Researcher: The target is a plasmid stabilization protein from Hyphomicrobiales, possibly just one domain of it: MRVELAAKAESDLRDIALFIAADNPARAMSFYEELETACLELARFPERFQVIHSSDGAEIRRRVYGKYVILYRFFKIRIVVLRVVRGSINLDALFDGSDSEI

The starting binder is a nanobody: QVQLVESGGGLVQAGGSLRLSCAASGSIVSINDVGWYRQAPGKQRELVAAIYSDGDTYYADSVKGRFTISRDNAKNTVYLQMNSLKPGDTAVYYCNLAEIRGRNAEHYWGQGTQVTVSS

In silico complex, binder last:
């Protein structure tokens, strides 16, 4: 079972680290590593996290990690991390028919 | 190589209890995350419970409060205590060990043990 990060998810991780680094550079680095690890851990029993969106057999699941949520797709032996965003972000807007935001 | 052997399945009346065991053997390196899956005839395999190396646990909603997963590290064995069994719990139960390998997890499966709950 393999975890891949989409380009937007990789950018999200960098943006989160940059945001934290403004006030705490050491914490920015450690938290980036925590989030990356949390993404990779999805290879272990990925069905345990809640489905938040389902469209024509495509399921998107959510793992909460602190103030953030990891959005991913799981199909067969592949896990694709789509986004890593603040939990306060309007997740419904991500699914308003724009695939580019996923 | 890792080998998993399930045991403890059988026939039980509704309301009864069973304790499944998953004994791991062979060359195991690292994190021991173990899940129990079940598959009823004509249905997809589903994750029922999991226990992680840090002791954290997961339960599917259908079994919460009735099933308990636990580990005995000295025996390299994971247990699934199943209480208040219902006919709907009838399935083949499989244990799965997940071993992290970089960006991948290697999954090892047991052969399964049949649980049959009669009304």
């Amino acid at each position: 079972m393999r975890v891949e990060l989409a380009a937007k998810a990789e950018s999200d991780l960098r943006d989160i680290a940059l945001f934290i680094a403004a006030d705490n550079p050491a914490r920015a680095m450690s938290f980036y590593e925590e989030l990356e690890t949390a993404c990779l851990e999805l290879a272990r029993f990925p069905e345990r996290f809640q489905v938040i969106h389902s469209s024509d057999g495509a399921e998107i699941r959510r793992r909460v990690y602190g103030k953030y949520v990891i959005l991913y797709r799981f199909f067969k032996i592949r896990i694709v991390v789509l986004r890593v965003v603040r939990g306060s972000i309007n997740l419904d807007a991500l699914f308003d028919g724009s695939d580019s935001e996923i | 190589q890792v080998q998993l052997v399930e045991s403890g399945g059988g026939l039980v009346q509704a309301g009864g209890s069973l304790r499944l065991s998953c004994a791991a053997s062979g060359s195991i390196v690292s994190i021991n995350d173990v899940g129990w899956y079940r598959q009823a005839p004509g249905k997809q395999r589903e994750l029922v419970a999991a226990i992680y190396s840090d002791g954290d646990t997961y339960y599917a909603d259908s079994v919460k409060g009735r099933f308990t997963i636990s580990r005995d590290n000295a025996k390299n064995t994971v247990y699934l205590q199943m209480n208040s069994l219902k006919p709907g719990d009838t399935a083949v139960y499989y244990c799965n060990l997940a071993e992290i390998r970089g960006r991948n997890a290697e999954h090892y499966w047991g052969q399964g043990t049949q649980v049959t709950v009669s009304s």

How does it sit?

Modeller: It has no reliable placement on the target. Every structure and outcome here is a computed prediction, not an experimental measurement. Numbering runs sequentially along each chain, without an antibody scheme. The best design so far is the reference, and each round modifies it.

Researcher: Round one changes I to A at position 31 and G to L at 35 in CDR1, Y to V at 58 in CDR2, and N to S at 104 in CDR3. What happens?

Modeller: The set ranks worse. Neither design has a dependable pose, so contacts cannot explain why.

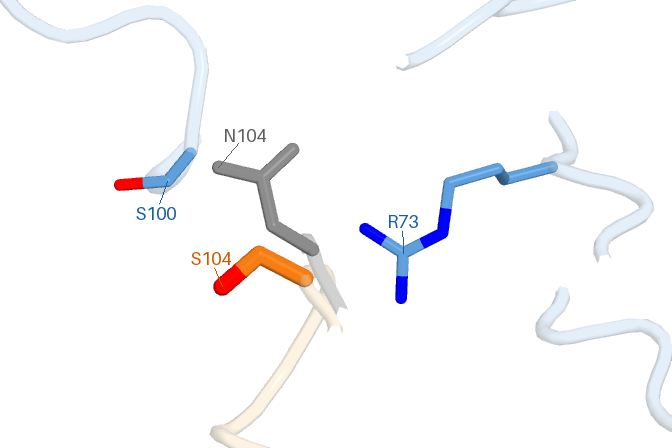
N to S at 104 near target R73 and S100, with the old binder laid onto the new pose, the old side chain gray, the new orange and target residues blue. These views use one predicted model apiece and draw its polar contacts as dashes; the text counts only contacts that most of the models share.

Researcher: What about A to E at position 98, in CDR3?

Modeller: It is inferior by the score. It adds a negative charge, but the placement remains too uncertain to interpret.

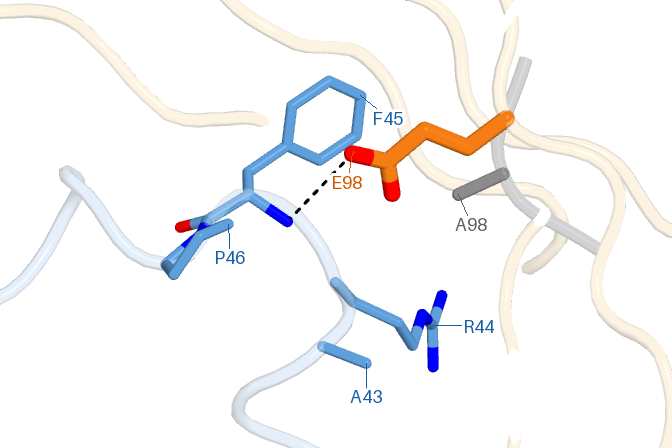
A to E at 98, with target A43, R44, F45 and P46.

Researcher: And A to E at position 50, in CDR2?

Modeller: That is predicted to weaken binding, again without a trustworthy pose. The starting design remains the reference.

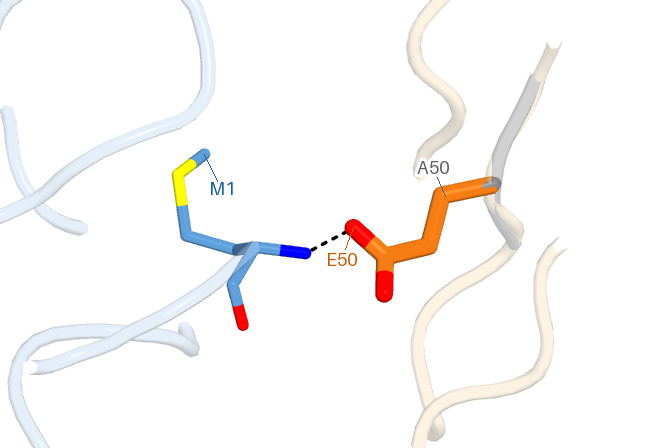
A to E at 50 near target M1, with the old binder laid onto the new pose.

Researcher: Next is Y to F at position 52, also in CDR2.

Modeller: This ranks far better and becomes the reference. A clear pose emerges, with F52 against the target's loop residues R44 and F45 and helical R48. Only a hydroxyl is removed, which suggests that the spot suits a nonpolar ring, while a hydroxyl is costly to bury or hard to fit.

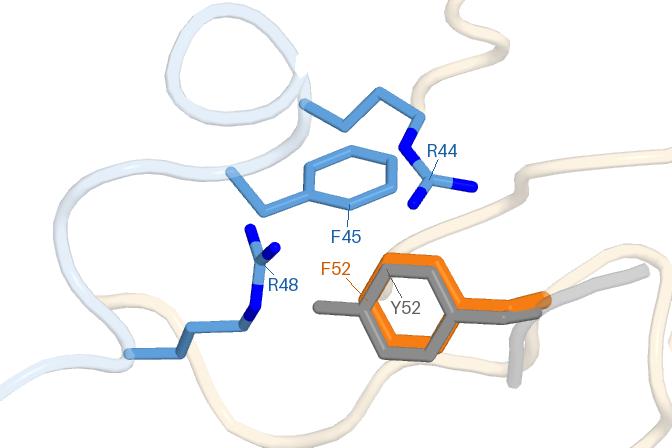
Y to F at 52, with target R44, F45 and R48.

Researcher: How does D to E at position 33, in CDR1, fare?

Modeller: It ranks worse. Both acids touch target R44 and form a salt bridge with it, but the binder's R103 loses its backbone hydrogen bond to target V3. The longer side chain may shift the binder enough to disturb that bond.

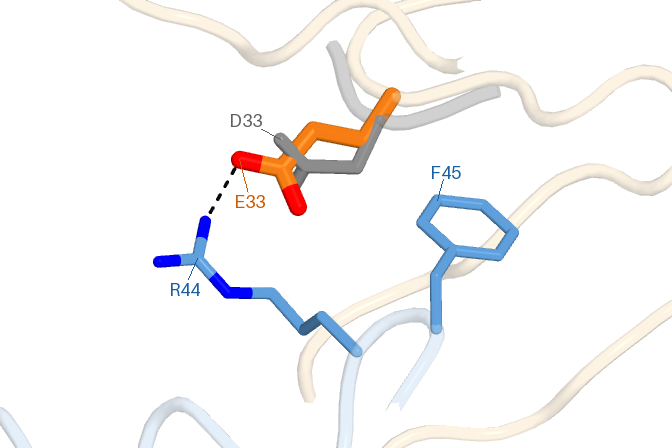
D to E at 33, with target R44 and F45.

Researcher: What does N to Y at position 104 do?

Modeller: The score is essentially unchanged, so the reference stands. Asparagine rests on R2 in the target's first strand, and tyrosine also reaches M1. That extra contact brings no evident benefit.

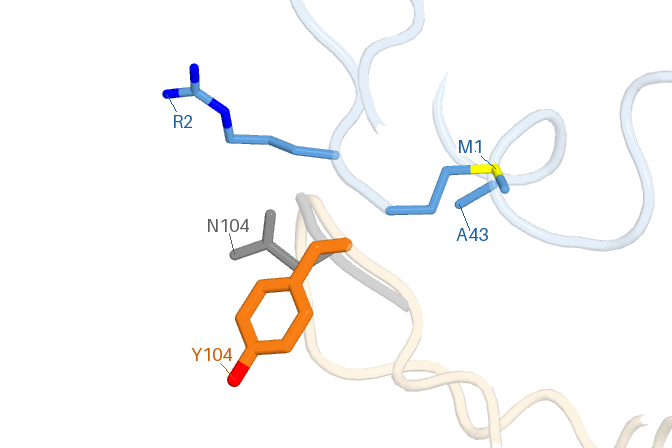
N to Y at 104, with target M1, R2 and A43.

Researcher: Now take A to G at position 50, F to I at 52, Y to E at 58, and G to S at 102 in CDR3.

Modeller: Together they are far inferior by the score, and the pose becomes uncertain. In the reference, A50 meets target F45, Y58 lies on R48, and G102 grazes L40. Losing the rings at both 52 and 58 is a plausible cause, though no change is isolated.

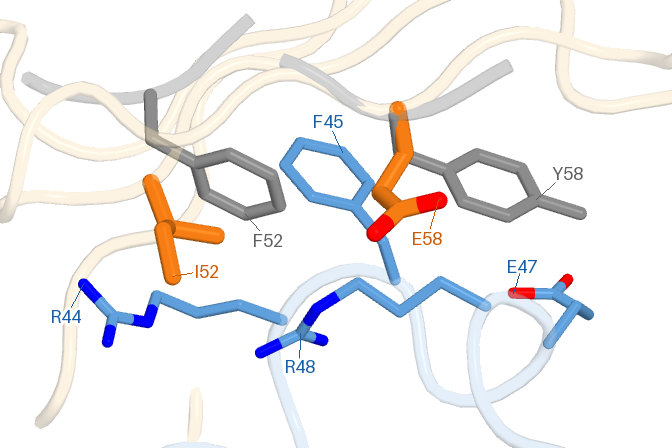
F to I at 52 and Y to E at 58, with target R44, F45, E47 and R48.

Researcher: What about Y to N at position 58, alone?

Modeller: Binding is predicted to weaken. Asparagine still touches target R48, but tyrosine's broad face probably supports the flat, charged end of arginine better.

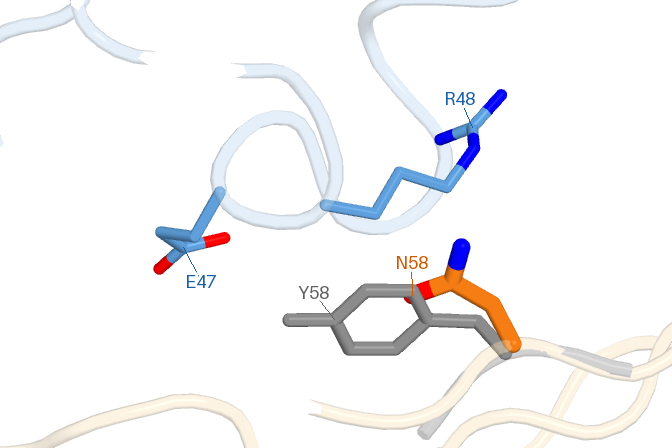
Y to N at 58, with target E47 and R48.

Researcher: Suppose we combine V to A at position 34 in CDR1, S to N at 53 in CDR2, Y to L at 58, and A to P at 105 in CDR3.

Modeller: That ranks far worse, with no settled pose. V34 and S53 only brush target F45 and R44 in the reference, whereas A105 touches A43 and bonds to the backbone of M1. Proline has no backbone amide hydrogen to donate, which could matter, as could losing the Y58 ring.

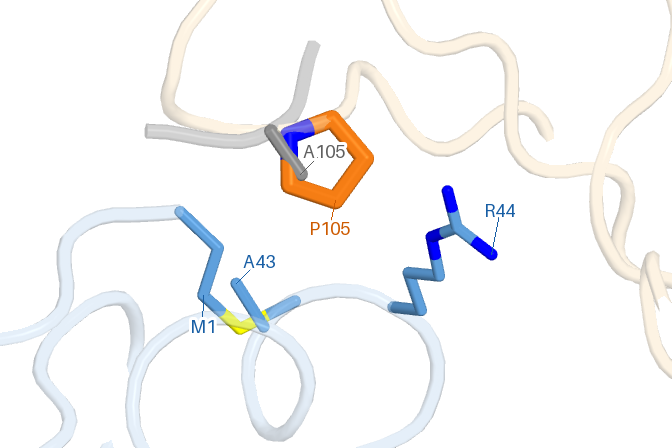
A to P at 105, with target M1, A43 and R44.

Researcher: This round has A to G at position 50 and, in CDR3, I to V at 100, N to Y at 104 and H to R at 107.

Modeller: The combination is superior by the score, and all four changes carry forward. H107 touches target M1 and F45 and bonds to the A43 backbone; R107 keeps M1 and trades the rest for a salt bridge with E47. G50 only skims F45, while positions 100 and 104 stay on R44 and R2.

Elsewhere, the binder's S53 gains a hydrogen bond to R44, and R103 gains another to V3. D33 shifts its packing from R44 to F45, which the binder's Y37 and N96 leave. The new charge pair may help, but this round cannot apportion credit.

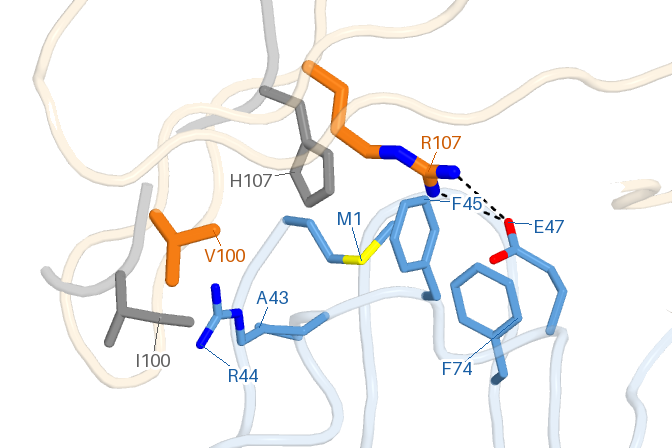
H to R at 107 and I to V at 100, with target M1, A43, R44, F45, E47 and F74.

Researcher: And E to R at position 99, in CDR3?

Modeller: It is predicted to strengthen binding and becomes the reference. Neither residue touches the target consistently, and the binder's A105 loses contact with target A43, so contacts do not explain the gain. An effect on loop shape or overall charge is possible.

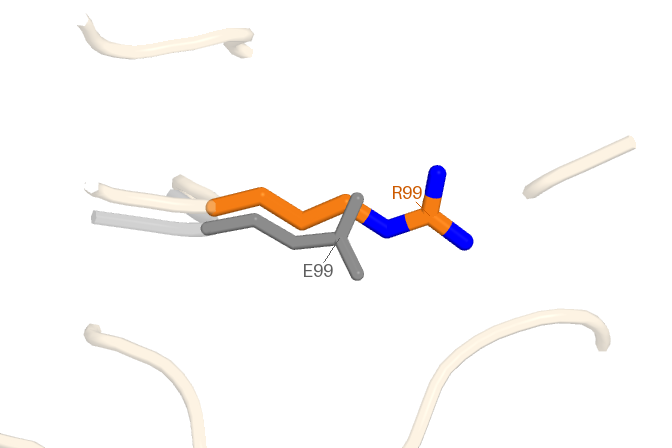
E to R at 99, with no target residue close enough to be drawn.

Researcher: What if we change R back to H at position 107?

Modeller: The design ranks far worse. Histidine recovers target F45 and the A43 backbone bond, and the binder's Y37 and A105 regain contacts. However, the E47 salt bridge goes, along with R103's packing on V3. This single change suggests that a long, positive side chain reaching E47 outweighs those recovered contacts.

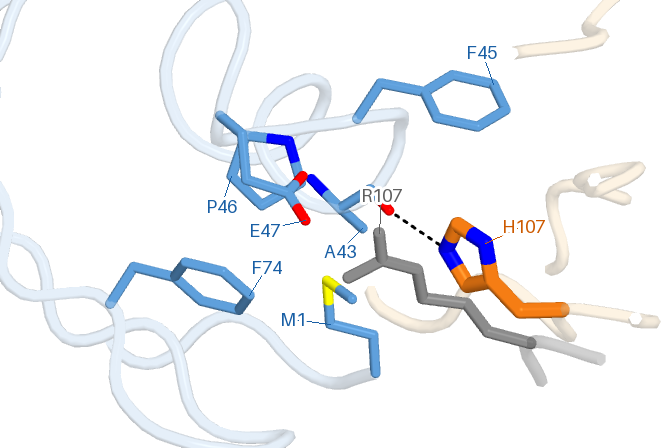
R to H at 107, with target M1, A43, F45, P46, E47 and F74.

Researcher: How about F to L at position 52?

Modeller: Leucine is inferior by the score. It keeps target R44 and F45 but misses R48. The binder's Y37 and A105 pick up F45 and A43, while R103 stops packing on V3. Being nonpolar seems insufficient here; the ring's reach probably counts too.

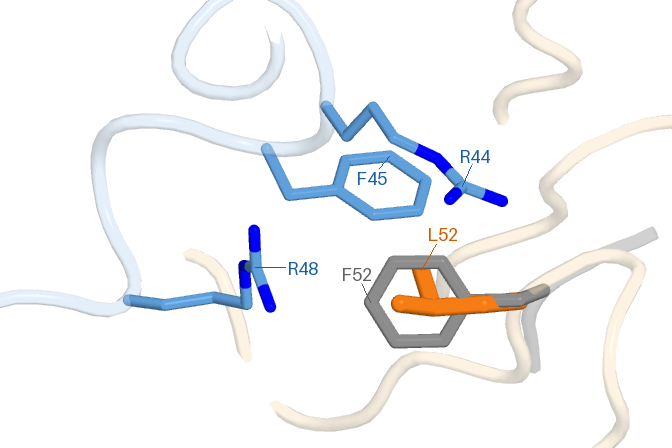
F to L at 52, with target R44, F45 and R48.

Researcher: Now F to L at position 52 comes with Y to F at 58, R to K at 103 and A to P at 105.

Modeller: Predicted binding weakens sharply. L52 again misses target R48. F58 touches F45 and R48 but, lacking a hydroxyl, drops the hydrogen bond to R48's backbone. K103 and P105 hold no lasting contacts, so the backbone bonds to V3 and M1 vanish. The binder's V100 and R107 also let go. CDR3 appears to peel away, though no single change can be blamed.

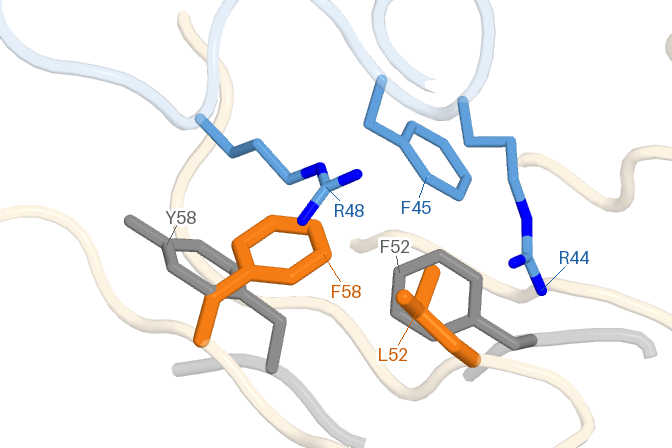
F to L at 52 and Y to F at 58, with target R44, F45 and R48.

Researcher: What does A to W at position 105 do?

Modeller: It ranks worse. Tryptophan keeps the backbone bond to target M1 but packs on A43 instead of M1. The binder's R103 loses both hydrogen bonds to V3, and V100 leaves R44. The bulk probably displaces the loop.

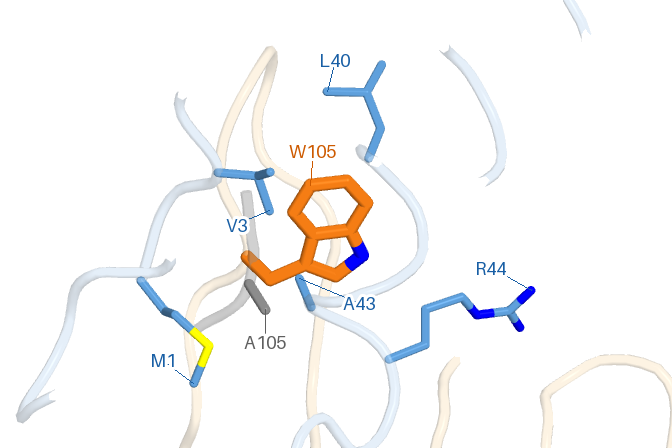
A to W at 105, with target M1, V3, L40, A43 and R44.

Researcher: Consider G to A at position 50 with, in CDR3, R to E at 99, R to S at 101 and Y to N at 104.

Modeller: The result is far inferior by the score. A50 and the binder's Y37, N96 and A98 now press on target F45, while N104 only grazes M1, R2 and A43, where tyrosine packs on R2. Positions 99 and 101 have no persistent contact either way. Undoing the favorable arginine at 99 may contribute, but the effects are entangled.

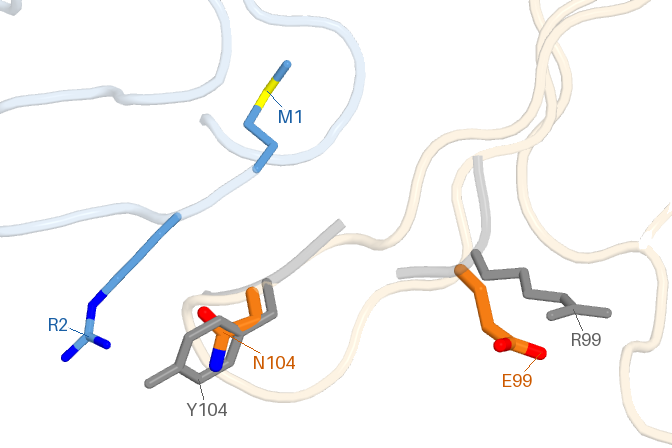
Y to N at 104 and R to E at 99, with target M1 and R2.

Researcher: And R to T at position 103?

Modeller: That is predicted to weaken binding greatly. Threonine keeps the backbone bond to target V3 and contact with helical L40, but loses arginine's side-chain hydrogen bond and packing on V3. It is probably too short to make them.

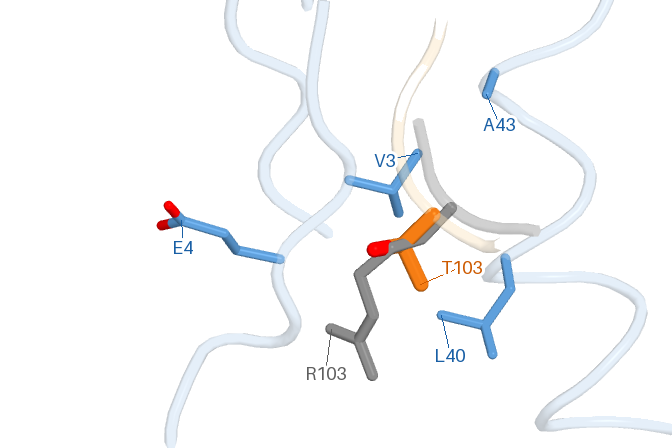
R to T at 103, with target V3, E4, L40 and A43.

Researcher: What about D to Q at position 33?

Modeller: It ranks far worse, and the pose is no longer reliable. D33 pairs with target R44 and touches F45. Glutamine is longer and neutral; since the equally long glutamate costs less in an earlier round, the charge probably matters as well as the length.

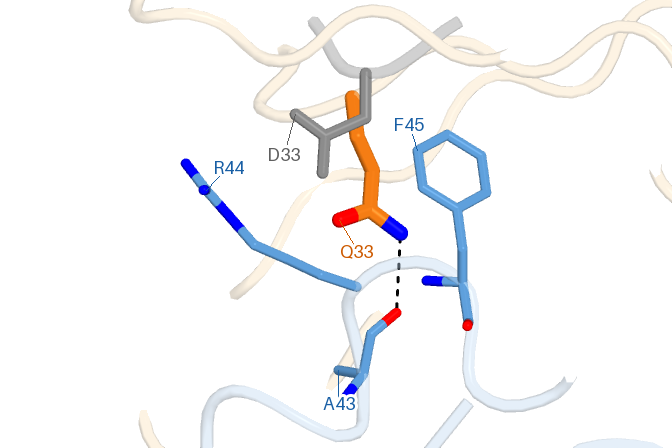
D to Q at 33, with target A43, R44 and F45.

Researcher: Which design is best overall?

Modeller: The reference from round eleven, which ranks far better than the start and has a confident predicted interface. It carries G50, F52, R99, V100, Y104 and R107: QVQLVESGGGLVQAGGSLRLSCAASGSIVSINDVGWYRQAPGKQRELVAGIFSDGDTYYADSVKGRFTISRDNAKNTVYLQMNSLKPGDTAVYYCNLARVRGRYAERYWGQGTQVTVSS

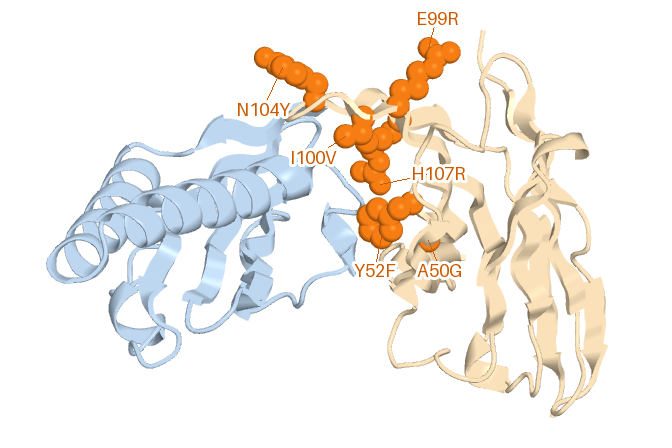
The final complex, with the target pale blue, the binder pale orange and side chains that differ from the start as orange spheres.

Researcher: So what does this target want from a binder?

Modeller: The predictions favor gripping two patches. At the target's R44 to R48 stretch, they favor phenylalanine at binder position 52, tyrosine at 58, a short acid at 33 for R44, and arginine at 107 for E47. The binder's S53, V100 and framework Y37 and L47 add contacts there.

Along the target's M1 to V3 strand, they favor CDR3 backbone bonds, with long arginine at 103 and small alanine at 105. Arginine at 99 is also favored, for unclear reasons. They disfavor a hydroxyl on the ring at 52, losing either aromatic ring, lengthening or neutralizing 33, threonine at 103, histidine at 107 and bulk at 105. Proline at 105 is suspect too, though it appears only alongside other changes.